# Changes to a minibinder against pyocin activator protein PrtN

The target is pyocin activator protein PrtN from Rhodobacterales.

Target sequence: MKTLYLLLARYDGKPFIPIDNVLEDFFCGMSKKVFLHKIDSGEIRLPMCRLHPGQKAIKGVSVQDLADYLDACSAAARKELQKKRTIRPDYSHVEPDHLPDGPF

Starting binder sequence: SRLIRELFEYIKRMIERLAIGEGVRDEEFVFKVGRNNVEYLKFMYGLSDREYRELLRMVERFIEELMAELAAQ

Predicted starting complex, target first:
Amino acid sequence: MKTLYLLLARYDGKPFIPIDNVLEDFFCGMSKKVFLHKIDSGEIRLPMCRLHPGQKAIKGVSVQDLADYLDACSAAARKELQKKRTIRPDYSHVEPDHLPDGPF
Amino acid sequence: SRLIRELFEYIKRMIERLAIGEGVRDEEFVFKVGRNNVEYLKFMYGLSDREYRELLRMVERFIEELMAELAAQ
């Protein structure tokens, strides 16, 4: 998957994405206060940095960290889908639980 | 110097991820990304004009050589 390329294309080749843009584009419907709290607590595993040590410094994330975050989310979702798809009947097992017990 | 080499290695890995890992061959775009990274790091680390130009030259030379190598494959 070309996640880093697609993010860079979206953000005009910029390696640092202001936190307001990340919120709007990927966390629509969440308040900024809640979003920042979840980042600070580690619930959203997205490293956030300030451009300088001032309280008014622009907060943002690197495009690489956002790509890693999105890839991790996609991988976790794919793994959950595979659990649902890879359940196979065990023909060495006499009876599936959800089927009526047959004469076999 | 030591700082500049560390910042160069950071940009180099990002460019390699883009061009090699994701197969991007749009040379103009890769240069744009490299230059934007140098501008960002100049601001973030407070680089002098001399340090900025040194880092920029290193990044542009690396991209030129990398894209030429990839085109030869």
């Amino acid at each position: 998957m070309k996640t880093l390329y697609l993010l860079l294309a979206r953000y005009d080749g910029k390696p640092f994405i202001p936190i307001d843009n990340v919120l709007e584009d990927f966390f629509c419907g969440m308040s900024k206060k809640v979003f920042l709290h979840k980042i600070d607590s580690g619930e959203i595993r997205l490293p956030m940095c300030r451009l300088h040590p001032g309280q008014k410094a622009i907060k943002g994330v690197s495009v690489q960290d956002l790509a890693d975050y999105l890839d991790a989310c996609s991988a976790a979702a794919r793994k959950e889908l595979q659990k649902k798809r890879t359940i196979r009947p065990d023909y060495s097992h006499v009876e599936p639980d959800h089927l009526p017990d047959g004469p076999f | 110097s030591r700082l500049i080499r560390e910042l160069f290695e950071y940009i180099k890995r990002m460019i390699e991820r883009l061009a090699i890992g994701e197969g991007v061959r749009d040379e103009e775009f890769v240069f744009k990304v490299g230059r934007n990274n140098v501008e960002y790091l100049k601001f973030m680390y407070g680089l002098s004009d001399r340090e900025y130009r040194e880092l920029l030259r290193m990044v542009e030379r690396f991209i030129e050589e990398l894209m030429a190598e990839l085109a030869a494959q």

All structures here are predicted, and every binding outcome is computed from them rather than measured.

## Design 1

The change is tyrosine 40 to tryptophan, in the binder's second helix, where Tyr40 packs against the target's Pro15, Phe16 and Leu51. Predicted affinity is lower than for the parent sequence. No reliable pose emerges, and the larger indole may fit this hydrophobic patch poorly.

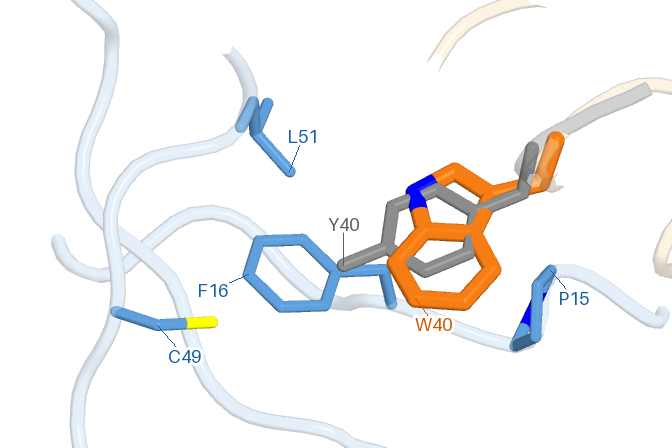
Tyrosine 40 to tryptophan near Pro15, Phe16 and Leu51, with the old side chain gray, the new one orange and target residues blue. The close-ups each come from a single predicted structure, whose polar contacts are dashed; some don't hold up in repeat predictions, and the text doesn't count them.

## Design 2

Methionine 14 to phenylalanine alters a first-helix residue lying against the target's Leu4, Leu8 and Gln64. Predicted affinity falls far below that of the parent sequence, and the binder's placement is uncertain. With the rest of this sequence unchanged, a rigid ring may be harder to accommodate than flexible methionine.

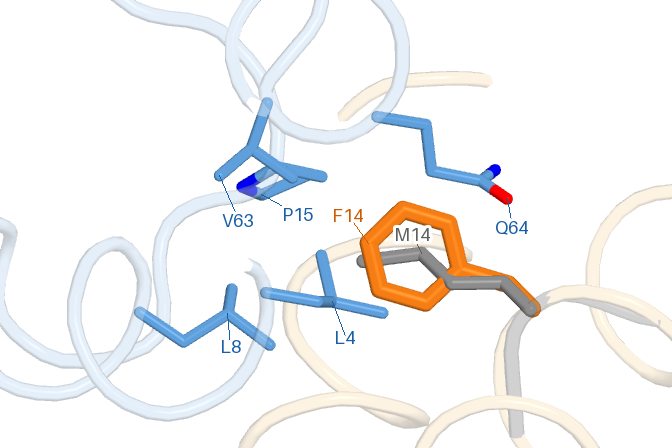
Methionine 14 to phenylalanine, overlaid on the parent pose near target Leu4, Leu8 and Gln64.

## Design 3

Arg17, also in the first helix, touches the target's Leu4 and forms a salt bridge with its Asp68. Changing arginine 17 to tryptophan lowers predicted affinity. The model settles on no clear pose, but tryptophan cannot supply the charge that pairs with Asp68, a plausible cost.

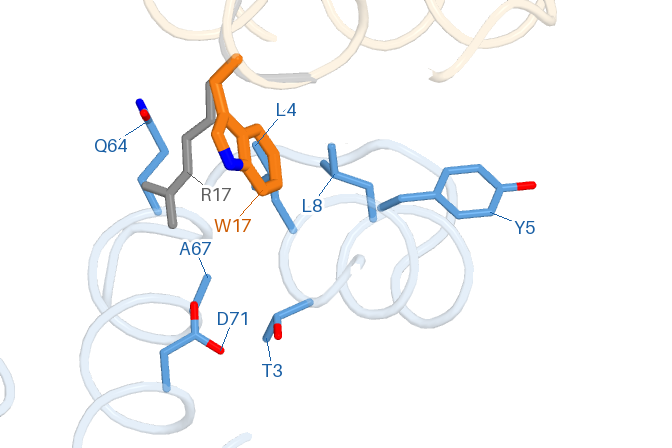
Arginine 17 to tryptophan, overlaid on the parent pose near target Leu4, Gln64 and Ala67.

## Design 4

This design combines tyrosine 10 to leucine with arginine 17 to lysine. In the first helix, Tyr10 only grazes the target's Ser62 and Gln64, while Arg17 contacts its Leu4 and Asp68. Predicted affinity is much lower, with no dependable pose. Lysine keeps the charge but lacks arginine's reach and hydrogen-bonding geometry; either change could be responsible.

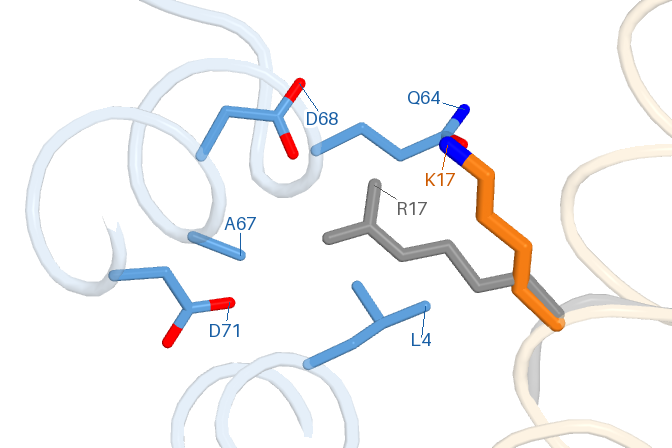
Arginine 17 to lysine, overlaid on the parent pose near target Leu4, Gln64 and Asp68.

## Design 5

Tyrosine 10 to valine accompanies lysine 32 to glutamate. Tyr10 brushes the target's Ser62 and Gln64, and Lys32, in the second helix, forms a salt bridge with its Asp12. The pair gives far lower predicted affinity and an unresolved pose. Glutamate could repel Asp12, and valine is poorly suited to helices, but their effects cannot be separated.

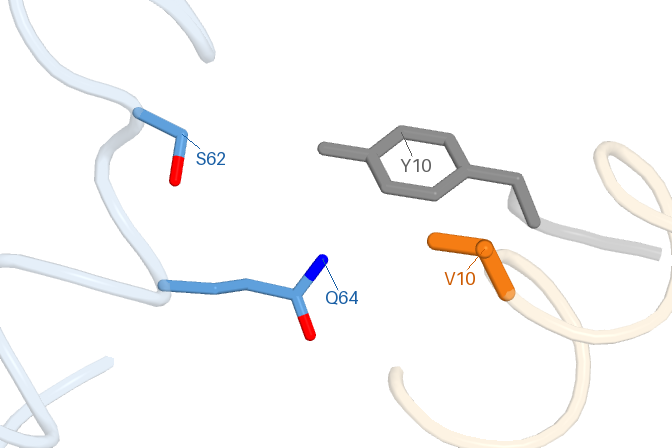
Tyrosine 10 to valine, overlaid on the parent pose near target Ser62 and Gln64.

## Design 6

The change is glutamate 22 to lysine. From the first helix, Glu22 rests against the target's Lys2 and Leu4 and hydrogen bonds to the backbone of Thr3, Leu4 and Tyr5. Predicted affinity drops sharply, and no trustworthy pose remains. Glutamate probably caps the exposed backbone NH groups at the start of this target helix, which lysine cannot do.

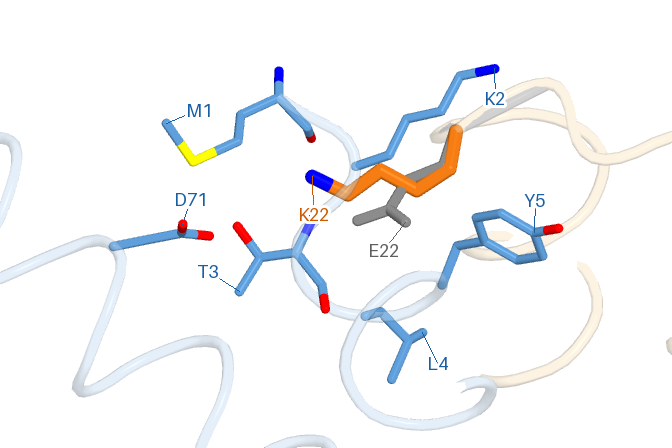
Glutamate 22 to lysine, overlaid on the parent pose near target Lys2, Thr3, Leu4 and Tyr5.

## Design 7

Lysine 32 to tyrosine replaces the binder residue that packs and pairs with Asp12 in a target loop. The result is much lower predicted affinity, without a well-defined pose. A neutral ring cannot form the salt bridge, which may account for the loss.

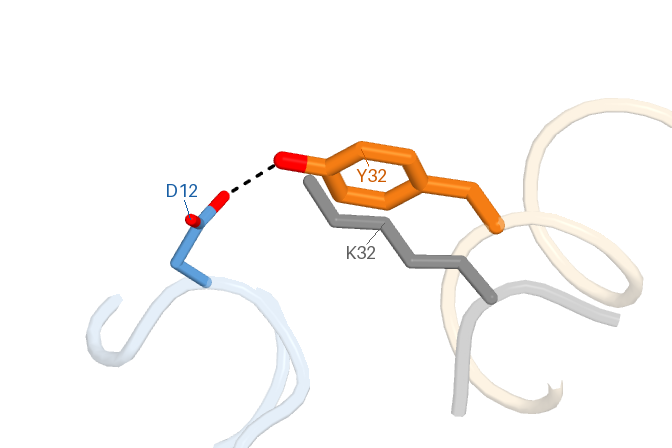
Lysine 32 to tyrosine beside target Asp12.

## Design 8

Leucine 18 to valine is paired with tyrosine 40 to histidine. Leu18, in the first helix, sits against the target's Leu4, Tyr5 and Leu8, while Tyr40 covers its Pro15, Phe16 and Leu51. Predicted affinity is far lower and the pose is uncertain. Both replacements are smaller and could loosen hydrophobic packing, though neither is tested alone.

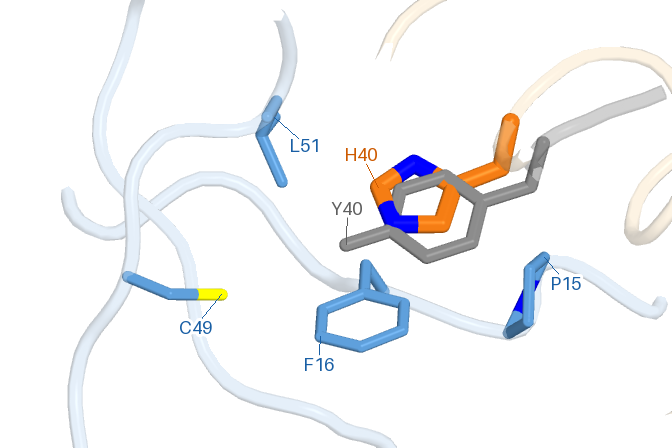
Tyrosine 40 to histidine near target Pro15, Phe16 and Leu51.

## Design 9

Glutamate 22 to glutamine alters the binder group that hydrogen bonds to the target backbone from Thr3 to Tyr5. Predicted affinity ends up far below the parent's, with no convincing placement. Glutamine is nearly the same shape, so the charged carboxylate, with its two accepting oxygens, seems to be what matters.

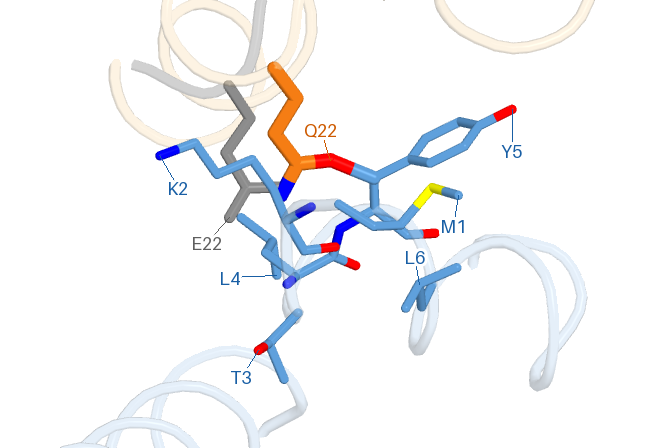
Glutamate 22 to glutamine near target Thr3, Leu4 and Tyr5.

## Design 10

Here the change is lysine 32 to arginine, at the binder's salt bridge to target Asp12. Predicted affinity is again much lower, and no firm pose emerges. Positive charge alone is apparently insufficient. Lysine's size or geometry may matter too, though there are no contacts to confirm this.

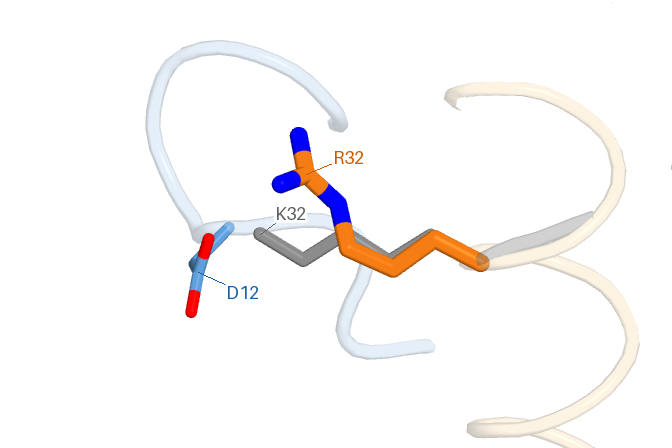
Lysine 32 to arginine beside target Asp12.

## Design 11

Glutamate 22 to arginine replaces the binder's acid next to target Lys2 and the backbone of Thr3 to Tyr5. A large fall in predicted affinity follows, leaving the pose undetermined. Like lysine and glutamine, arginine probably cannot reproduce the carboxylate cap. The parent sequence is still the starting binder.

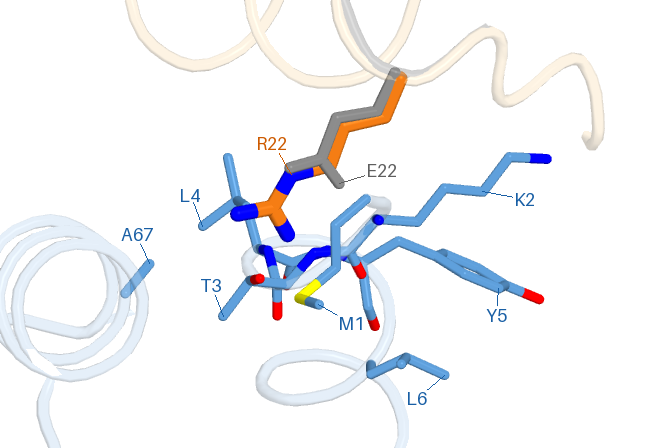
Glutamate 22 to arginine, overlaid on the parent pose near target Lys2, Thr3, Leu4 and Tyr5.

## Design 12

This design joins methionine 14 to phenylalanine with tyrosine 40 to phenylalanine. Met14 contacts the target's Leu4, Leu8 and Gln64, and Tyr40 its Pro15, Phe16 and Leu51. Predicted affinity is higher, and both changes enter the parent sequence.

Phe14 keeps methionine's partners and also reaches the target's Pro15 and Val63. Phe40 keeps tyrosine's partners and adds the target's terminal Phe104. Since Phe14 alone sharply lowers predicted affinity in design 2, its effect depends on position 40. Both rings touch Pro15, so removing the hydroxyl may let them share this surface. Phe40 is never tested alone, leaving its separate contribution unknown.

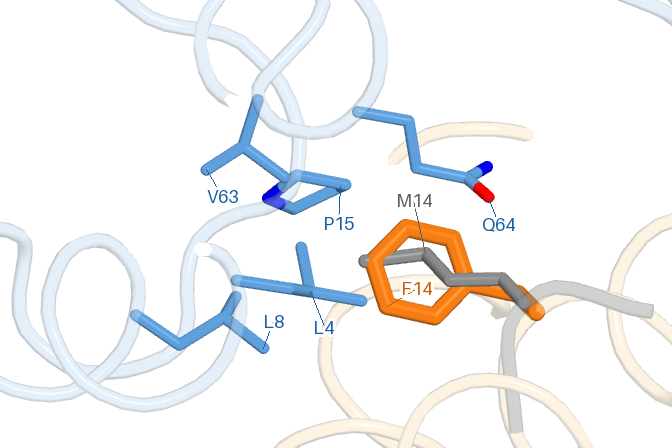
Methionine 14 to phenylalanine among target Leu4, Leu8, Pro15, Val63 and Gln64.

## Design 13

In the new parent sequence, Tyr10 packs against Gly102 near the target's C-terminus. Changing tyrosine 10 to alanine makes predicted affinity much lower, with no reliable pose. So small a contact hardly explains the loss; the ring might also support the binder's own fold.

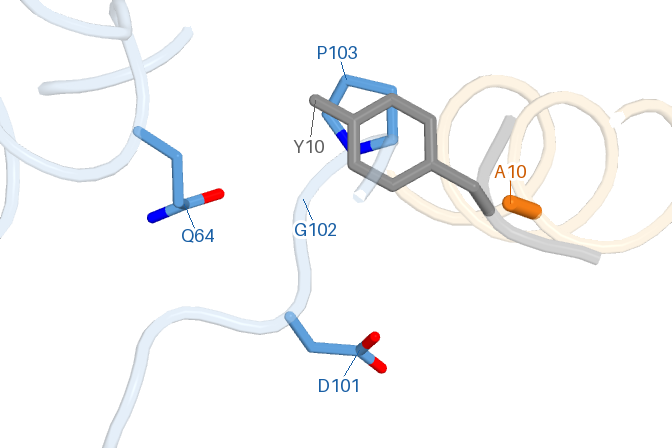
Tyrosine 10 to alanine near target Gln64, Gly102 and Pro103.

## Design 14

Tyrosine 10 to glutamine puts a flexible polar side chain in place of the binder ring touching target Gly102. Predicted affinity falls steeply and the placement is unclear. Neither alanine nor glutamine substitutes for tyrosine, suggesting that its aromatic bulk matters.

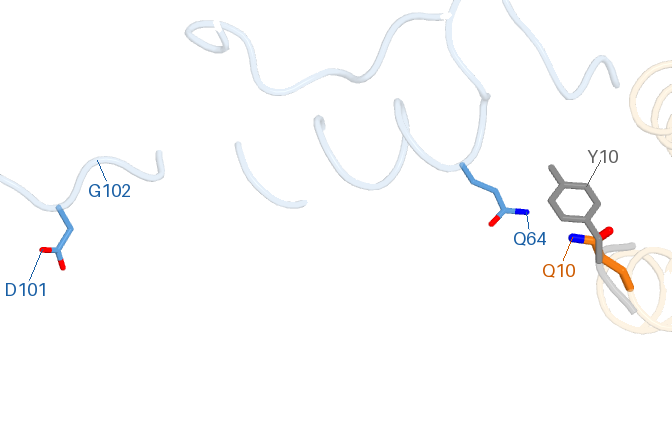
Tyrosine 10 to glutamine near target Gln64, Asp101 and Gly102.

## Design 15

Glutamate 27 to lysine reverses a charge in the binder's second helix, at a position with no persistent target contact. Predicted affinity is higher, and the change is carried forward. Lys27 makes no lasting contact either, so the contacts do not explain the gain. An effect on overall charge or the binder's helix is possible.

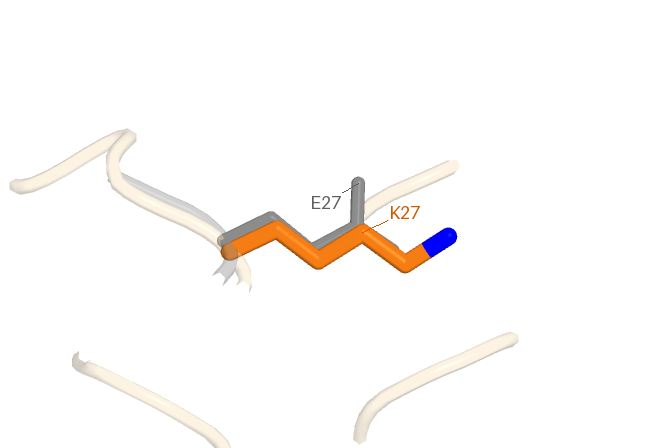
Glutamate 27 to lysine, with no target residue close enough to show.

## Design 16

The change is asparagine 36 to valine, in the second helix. Asn36 packs on the target's Gly13 and hydrogen bonds to the backbone of Asp12 and Gly13. Predicted affinity comes out lower, so the parent sequence keeps Asn36.

Val36 touches the target's Gly13 and Lys14 but cannot form those hydrogen bonds. Binder Arg17 gains packing on target Gln64, while binder Phe14 loses target Leu4, and binder Phe40 and Phe43 lose target Leu51. The asparagine may therefore help position the wider interface.

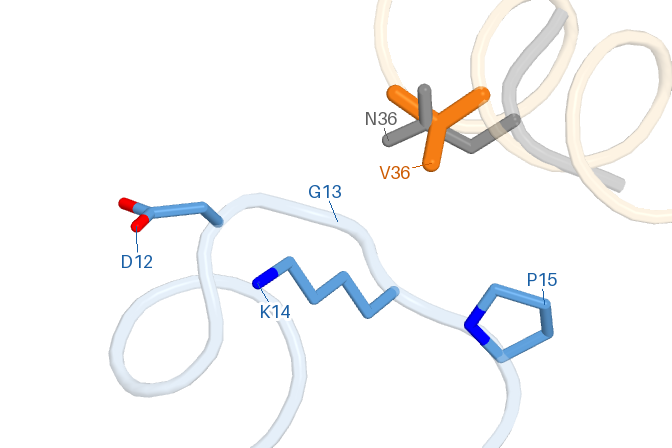
Asparagine 36 to valine near target Asp12, Gly13 and Lys14.

## Design 17

Phenylalanine 43 to glutamate alters a second-helix residue that lies against Leu51 and His52 in a target loop. This gives higher predicted affinity, and the change is kept. Glu43 still packs on Leu51 but not His52, and the binder's Met44 loses its contact with Leu51. These losses do not explain the gain, though a polar side chain may suit the edge of the interface.

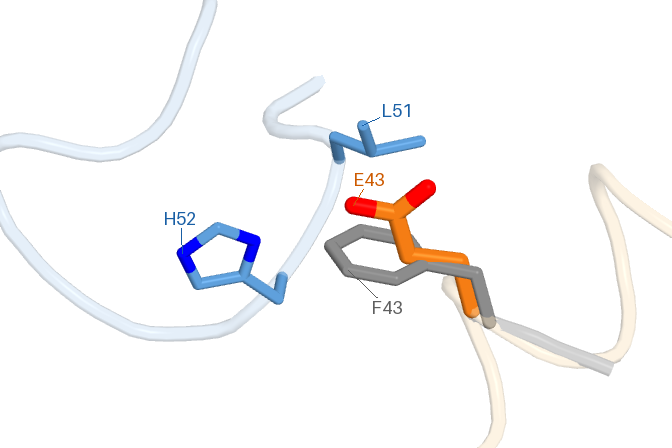
Phenylalanine 43 to glutamate beside target Leu51 and His52.

## The final sequence

Design 17 is the best overall, with a confidently modelled interface and much higher predicted affinity than the starting binder. It carries methionine 14 to phenylalanine, glutamate 27 to lysine, tyrosine 40 to phenylalanine and phenylalanine 43 to glutamate.

Final binder sequence: SRLIRELFEYIKRFIERLAIGEGVRDKEFVFKVGRNNVEFLKEMYGLSDREYRELLRMVERFIEELMAELAAQ

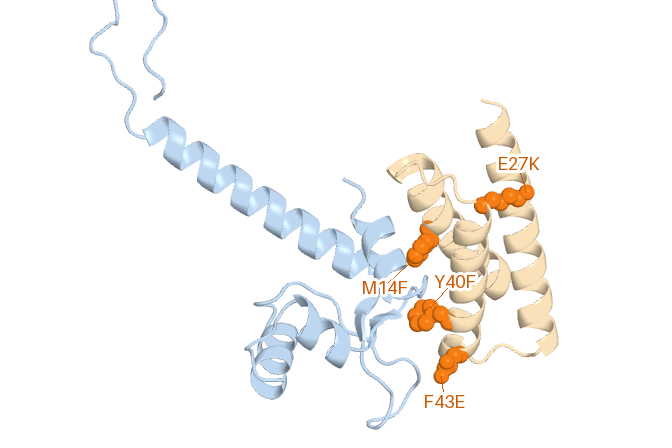
The final complex, with the target pale blue, the binder pale orange and side chains that differ from the start shown as orange spheres.

## What the target wants from a binder

The predictions favor hydrophobic cover over the target's Leu4, Tyr5, Leu8 and Ala9, supplied by binder Phe14, Leu18, Val24, Phe29 and Val33. Binder Phe40 extends this cover to the target's Pro15, Phe16 and Leu51. Phenylalanine at 14 is favored together with phenylalanine at 40, and disfavored alongside tyrosine there.

Around this core, the predictions favor specific polar groups on the binder. Glu22 accepts hydrogen bonds from the target backbone at Thr3 to Tyr5, and Asn36 bonds to the backbone of Asp12 and Gly13. Lys32 pairs with target Asp12, while Arg17 pairs with Asp68 and hydrogen bonds to Gln64. Tyr10, Lys27 and Glu43 are also preferred, for reasons the contacts leave open.

By these predictions, a binder should avoid tryptophan at 17 or 40, valine at 36, and alanine or glutamine at 10. Even conservative changes at the polar anchors, such as glutamine at 22 or arginine at 32, give much lower predicted affinity.